The target was DNA-directed RNA polymerase subunit Rpo4 from Candidatus Woesearchaeota archaeon.

Target sequence: MNPEMISEESISMVEVKERLDKIKKDSELSFRAQKTQDYLTHNTLISTAKKAQELKQKIVELEIPRFKENHIIKVIDTMPISVEELKSILSAYPVSVTNDNLKKIVDVVDDYRK

Starting antibody Fv, with each chain numbered sequentially: VH: EVQLVESGGGLVQPKGSLKLSCAASGFTFSKFWMNWVRQAPGKGLEWVARIKHKSWNYATYYADSVKDRFTISRDDSQSMLYLQMNNLKTEDTAMYYCVRLLLEYTDGHLVRAFDYWGQGTLVTVSA VL: DIQMTQSTSSLSASLGDRVTISCRASQDIDDELNWYQQKPDGTVKVLIYYASNLYSGVPSRFSGSGSGTDYSLTISNLEQEDIATYFCQQLYGGRATFGGGTKLEIK

All structures and binding outcomes here were predicted by computer, and none was measured experimentally.

## Design 1: heavy-chain Y105P

Heavy-chain Y105, in CDR-H3, lay against target K56, V60 and E69 and hydrogen-bonded to the backbone of E69. Replacing it with proline gave a large predicted loss relative to the starting design, and the variant could not be placed reliably on the target. Proline has little reach and restricts the backbone, so it probably gave up the tyrosine's packing and may also have distorted the loop.

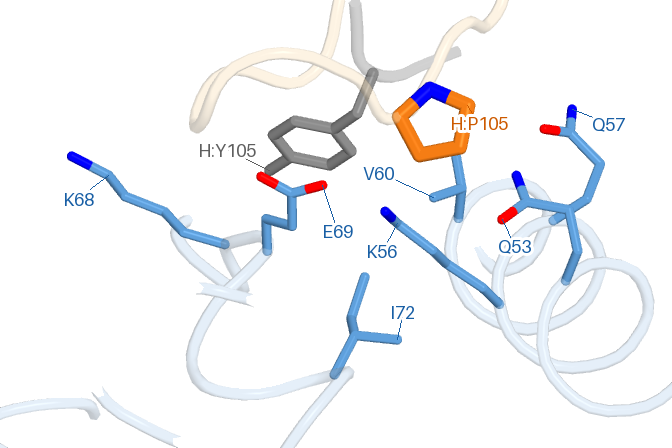
Heavy-chain Y105P near target K56, V60, E69 and I72, with the old side chain in gray, the new one in orange and target residues in blue. Dashes in these pictures mark polar contacts in a single prediction; the text follows the consensus of the predictions, so the two can differ.

## Design 2: heavy-chain L103V

Heavy-chain L103, also in CDR-H3, rested on the helical target residues V60 and E61, while its backbone hydrogen-bonded to target Q57. With valine here, predicted affinity fell sharply, and no dependable pose emerged. Valine is shorter than leucine and branches next to the backbone, which suggests that shape mattered here as well as hydrophobicity.

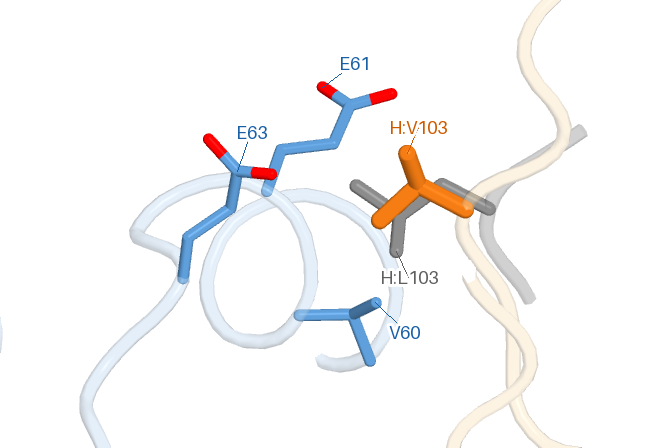
Heavy-chain L103V beside target V60, E61 and E63.

## Design 3: heavy-chain R112W

Heavy-chain R112, in CDR-H3, formed a salt bridge with E63 in a target loop. Substituting tryptophan was predicted to be severely damaging, and the binding position became uncertain. A bulky, neutral ring cannot balance a glutamate's charge, so either the lost pairing or crowding could have been responsible.

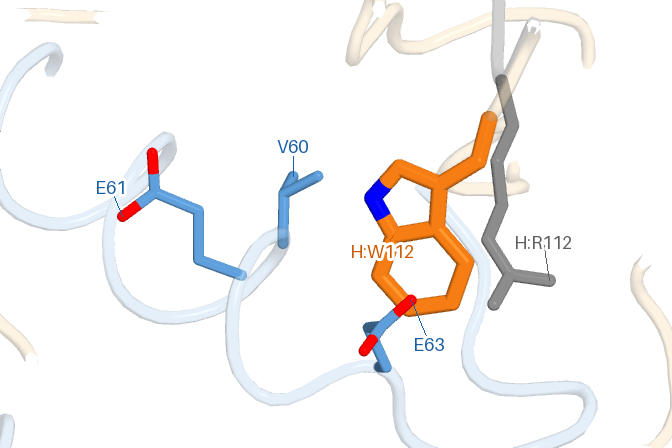
Heavy-chain R112W near target V60, E61 and E63, with the variant overlaid on the earlier design's pose.

## Design 4: heavy-chain R112L

The same heavy-chain arginine, the partner of target E63, was next changed to leucine. This produced a large predicted loss, again without a trustworthy pose. Since a smaller neutral residue fared as badly as a large one, the missing positive charge was a likelier explanation than crowding. The starting design remained the best so far.

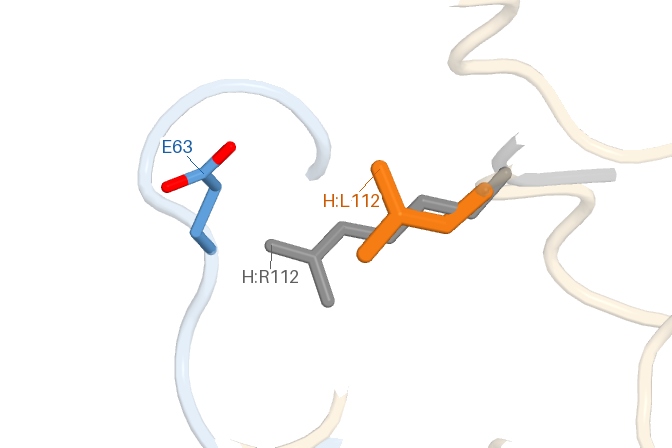
Heavy-chain R112L with target E63.

## Design 5: light-chain Y92L

Light-chain Y92, in CDR-L3, hydrogen-bonded to the target loop residue R66. Changing it to leucine gave a predicted gain, and this became the best design so far. The leucine had no consistent contact with the target, so the contacts did not explain the improvement. The tyrosine's hydrogen bond appeared dispensable, as exposed ones often are when water can take their place.

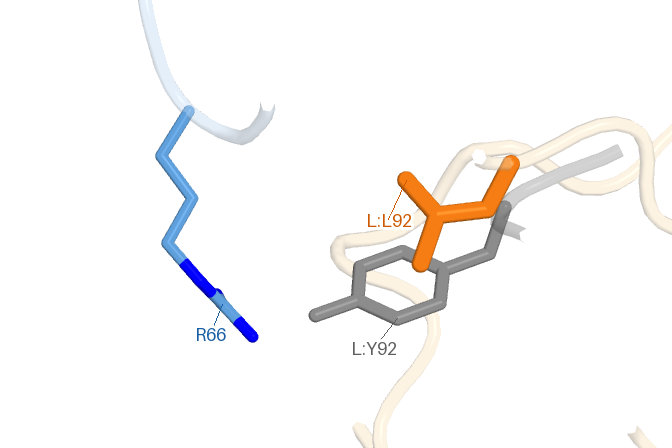
Light-chain Y92L with target R66.

## Design 6: heavy-chain W33F

Heavy-chain W33, in CDR-H1, lay against target E61 and E63. When it was replaced by phenylalanine, predicted affinity rose, and the substitution joined light-chain Y92L in the best design so far. The phenylalanine touched only E61, while light-chain L92 now met target P65. The smaller ring may have let the antibody settle more comfortably against the target loop while keeping an aromatic face on the glutamate's carbon chain.

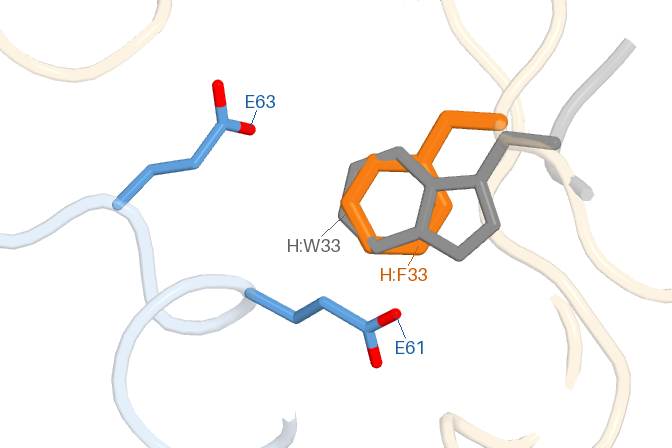
Heavy-chain W33F beside target E61 and E63.

## Design 7: heavy-chain L103Y

In the best design so far, heavy-chain L103 touched target V60, E61 and E63 and kept its backbone hydrogen bond to Q57. Tyrosine in its place was predicted to be damaging and was not kept. It touched the same three residues and added a hydrogen bond to E63, but the Q57 bond disappeared, as did the salt bridge from heavy-chain R112 to E63. The larger side chain may have disturbed a snug site, trading a charged pairing for a neutral one.

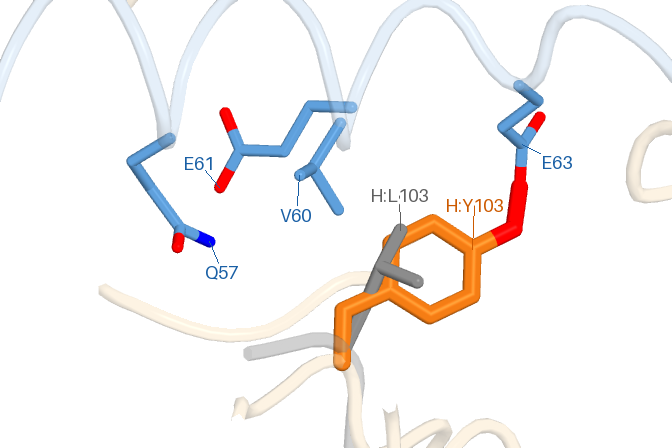
Heavy-chain L103Y among target Q57, V60, E61 and E63.

## Design 8: heavy-chain H53Y

Heavy-chain H53, in CDR-H2, hydrogen-bonded to target E61. A tyrosine substitution was predicted to be tolerated but offered no advantage, so histidine stayed. The tyrosine preserved the bond and also leaned on E61, and heavy-chain S55 gained a hydrogen bond to target K58. Both rings can donate a hydrogen bond to a carboxylate, which probably made them interchangeable.

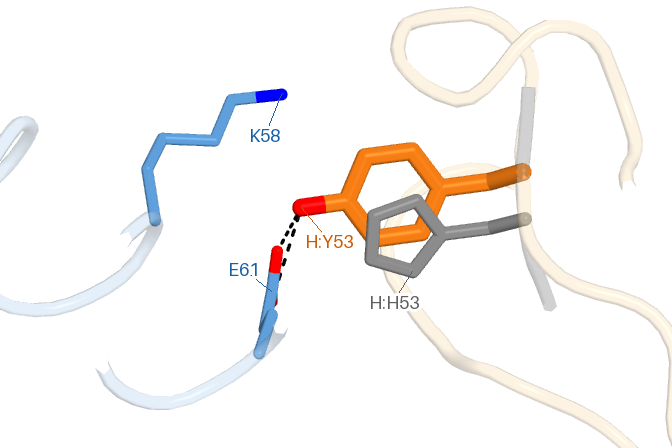
Heavy-chain H53Y with target K58 and E61.

## Design 9: heavy-chain L103W

Tryptophan was then tried in place of heavy-chain L103, which sat on target V60, E61 and E63 with its backbone bonded to Q57. Predicted affinity fell steeply, and the substitution was discarded. The tryptophan still touched V60, E61 and E63 but lacked the Q57 bond, a difference that hardly accounted for so large a drop. With valine, tyrosine and tryptophan all unfavorable, the site seemed to suit leucine's particular size and shape.

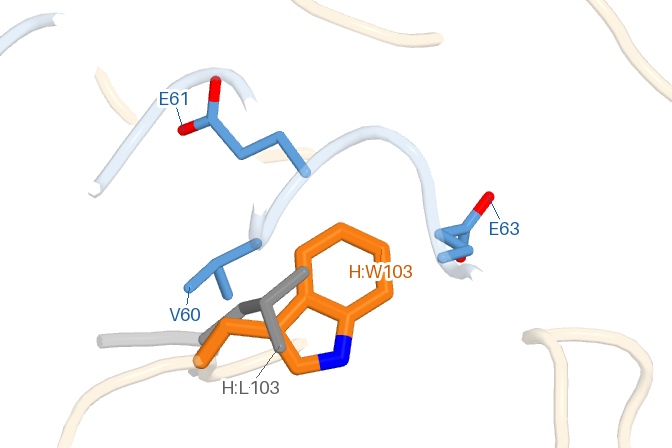
Heavy-chain L103W against target V60, E61 and E63.

## Design 10: light-chain L92M

Light-chain L92 lay against target P65 and R66 at this stage. Exchanging it for methionine left predicted affinity essentially unchanged, and leucine was retained. Methionine reached the same two residues. Either aliphatic side chain could presumably cover the proline ring and the nonpolar stem of the arginine.

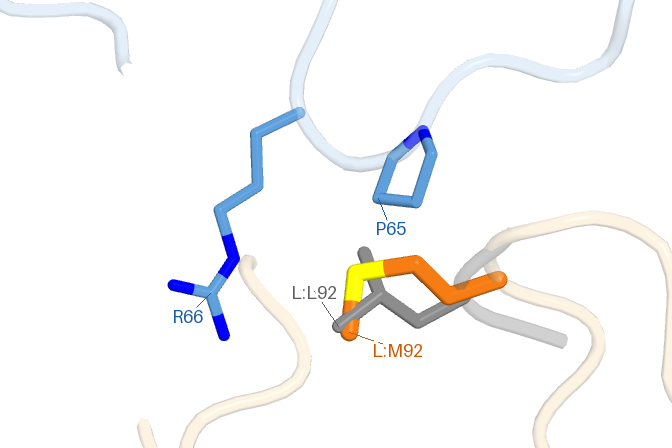
Light-chain L92M beside target P65 and R66.

## Design 11: heavy-chain Y105I and light-chain G94R

This design combined heavy-chain Y105I, where the tyrosine rested on target K56, V60 and E69, with light-chain G94R in CDR-L3, where the glycine only grazed target E63. The pair was predicted to be tolerated, with no net gain, and neither was carried forward.

The isoleucine kept all three contacts, suggesting that an aromatic ring was not required, while the arginine sat near the like charge of target K104. On the heavy chain, F33 gained contact with target E63 and L110 with V60, but L103 left V60 and R112 lost its salt bridge to E63. Favorable and unfavorable effects may have cancelled, although the two substitutions could not be judged separately.

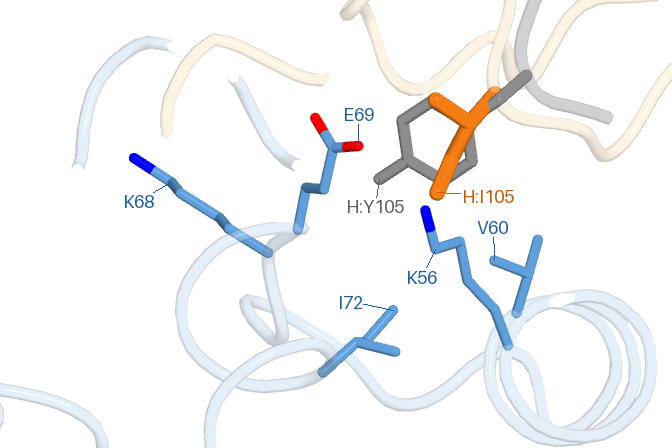
Heavy-chain Y105I among target K56, V60, K68, E69 and I72.

## Design 12: heavy-chain Y105L and A113Y

Two CDR-H3 substitutions were made together. Heavy-chain Y105, which touched target K56, V60 and E69, became leucine, and heavy-chain A113, which had no regular target contact, became tyrosine. The combination was predicted to be advantageous, and both entered the best design so far.

The leucine exchanged contact with target K56 for I72 while keeping V60 and E69, and the new tyrosine made no lasting contact. Heavy-chain G108 formed a backbone-to-backbone hydrogen bond with target E69, and heavy-chain H109 and L110 met target K68 and E63, respectively. Heavy-chain L103 lost its hold on target Q57 and V60, and light-chain Y50 lost its hydrogen bond to target K68.

CDR-H3 appeared to have reseated. Leucine plausibly suited the hydrophobic patch of target V60 and I72, and the tyrosine might have supported the loop indirectly, but neither could be credited alone.

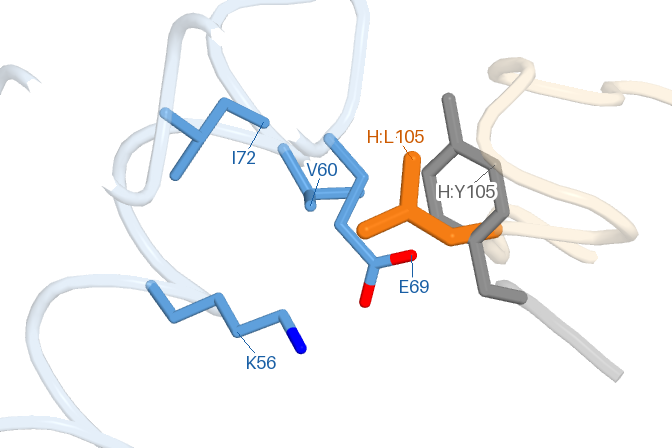
Heavy-chain Y105L near target K56, V60, E69 and I72, with the old binder overlaid on the new pose.

## Design 13: light-chain D28R

Light-chain D28, in CDR-L1, only brushed target R66. Reversing its charge with arginine brought neither a predicted gain nor a loss, and aspartate stayed. The arginine made no persistent target contact, so the position was probably too peripheral for its charge to matter.

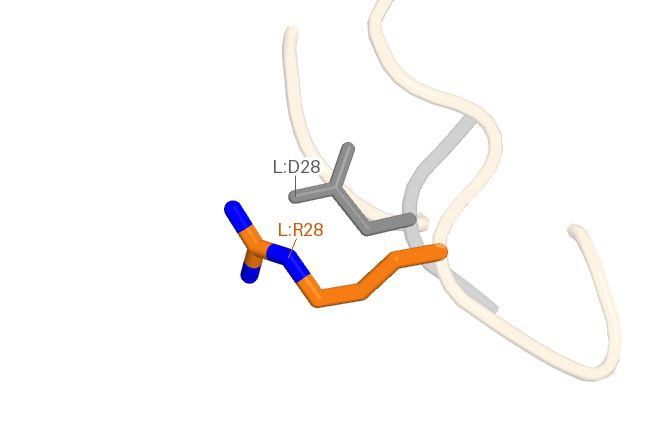
Light-chain D28R, with no target residue near enough to be drawn.

## Design 14: light-chain G94I

Light-chain G94 had no stable target contact in the best design so far. Isoleucine was predicted to be neutral here and was not adopted. It reached target E63, while heavy-chain K52 gained a hydrogen bond to the backbone of target E61 and heavy-chain L103 regained V60. There seemed to be room for a side chain, but a hydrophobic group beside a charged glutamate may have had little to offer.

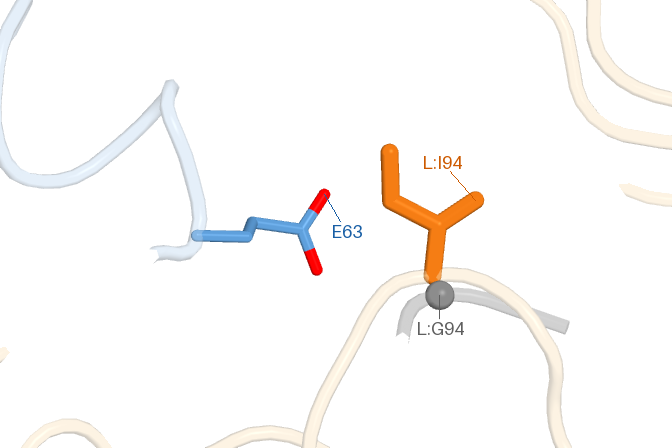
Light-chain G94I with target E63.

## Design 15: heavy-chain K52R

Heavy-chain K52, in CDR-H2, made only glancing contact with target E61. With arginine, predicted affinity held steady, so lysine was kept. The arginine hydrogen-bonded to the backbone of E61 and formed a salt bridge with target E63. That glutamate already paired with heavy-chain R50 and R112, so another positive partner may have been redundant.

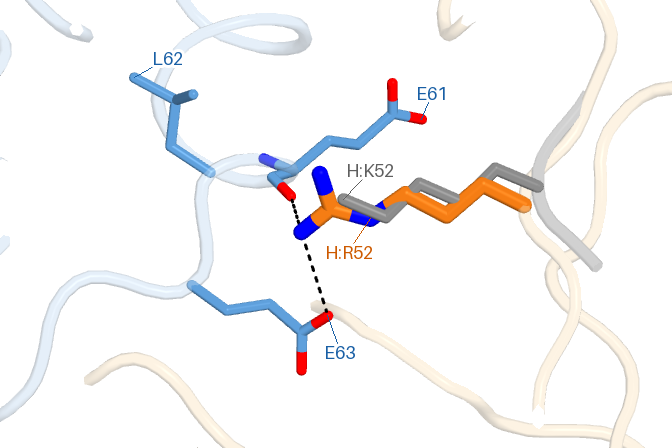
Heavy-chain K52R beside target E61, L62 and E63.

## Design 16: heavy-chain W56L

Heavy-chain W56, in CDR-H2, covered target K58, E61 and L62 and hydrogen-bonded to E61. Leucine here resulted in a predicted loss and was not kept. It touched only E61, without the hydrogen bond.

Elsewhere on the heavy chain, S55 lost its backbone bond to target K58, L105 left I72 and H109 left K68. New contacts from heavy-chain F33 to target E63, and from heavy-chain K52 to the backbones of target E61 and L62, did not compensate. Tryptophan probably suited this helix because it offers both a broad surface and a hydrogen-bond donor.

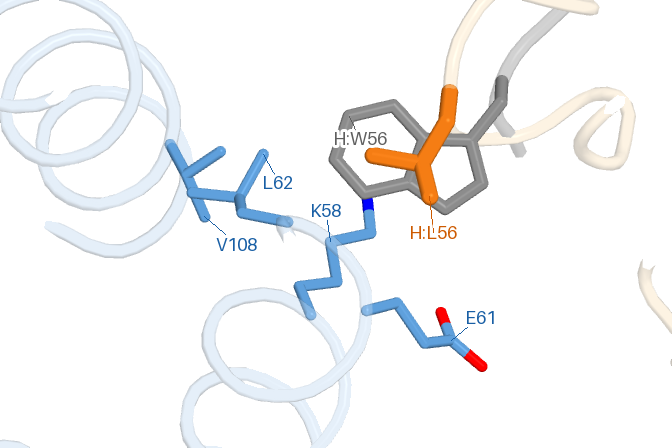
Heavy-chain W56L near target K58, E61, L62 and V108.

## The final design

Design 12 was the best overall, carrying heavy-chain W33F, Y105L and A113Y and light-chain Y92L. It showed a large predicted gain over the start, with moderate confidence in the modelled interface.

Final sequence: VH: EVQLVESGGGLVQPKGSLKLSCAASGFTFSKFFMNWVRQAPGKGLEWVARIKHKSWNYATYYADSVKDRFTISRDDSQSMLYLQMNNLKTEDTAMYYCVRLLLELTDGHLVRYFDYWGQGTLVTVSA VL: DIQMTQSTSSLSASLGDRVTISCRASQDIDDELNWYQQKPDGTVKVLIYYASNLYSGVPSRFSGSGSGTDYSLTISNLEQEDIATYFCQQLLGGRATFGGGTKLEIK

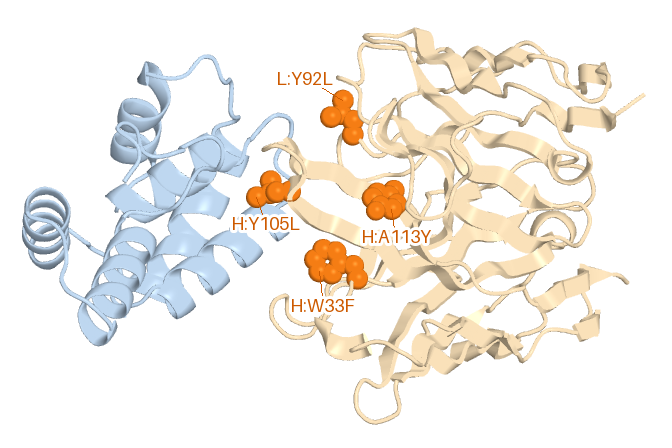
The whole final complex, with the target in pale blue, the binder in pale orange and side chains that differ from the start as orange spheres.

## What the predictions favored

The heavy chain carried most of the modelled interface, centered on target E61 and E63. Around E61, the predictions favored tryptophan at heavy-chain 56, phenylalanine over tryptophan at 33, and a hydrogen-bonding ring, histidine or tyrosine, at 53. At E63 they favored keeping heavy-chain R112, which shared that glutamate with heavy-chain R50.

Leucine was preferred at heavy-chain 103, against target E61 and E63. Leucine at heavy-chain 105 covered target V60, E69 and I72, though its predicted benefit was seen only together with heavy-chain A113Y. On the light chain, leucine or methionine at 92 suited target P65.

The substitutions predicted to be damaging were neutral residues at heavy-chain 112, valine or large aromatics at 103, proline at 105 and leucine at 56. Extra contacts from heavy-chain 52 or light-chain 94 brought no predicted gain, nor did reversing the charge at light-chain 28. Overall, the predictions favored well-fitted side chains and a preserved arginine partner for target E63 over simply adding bulk or bonds.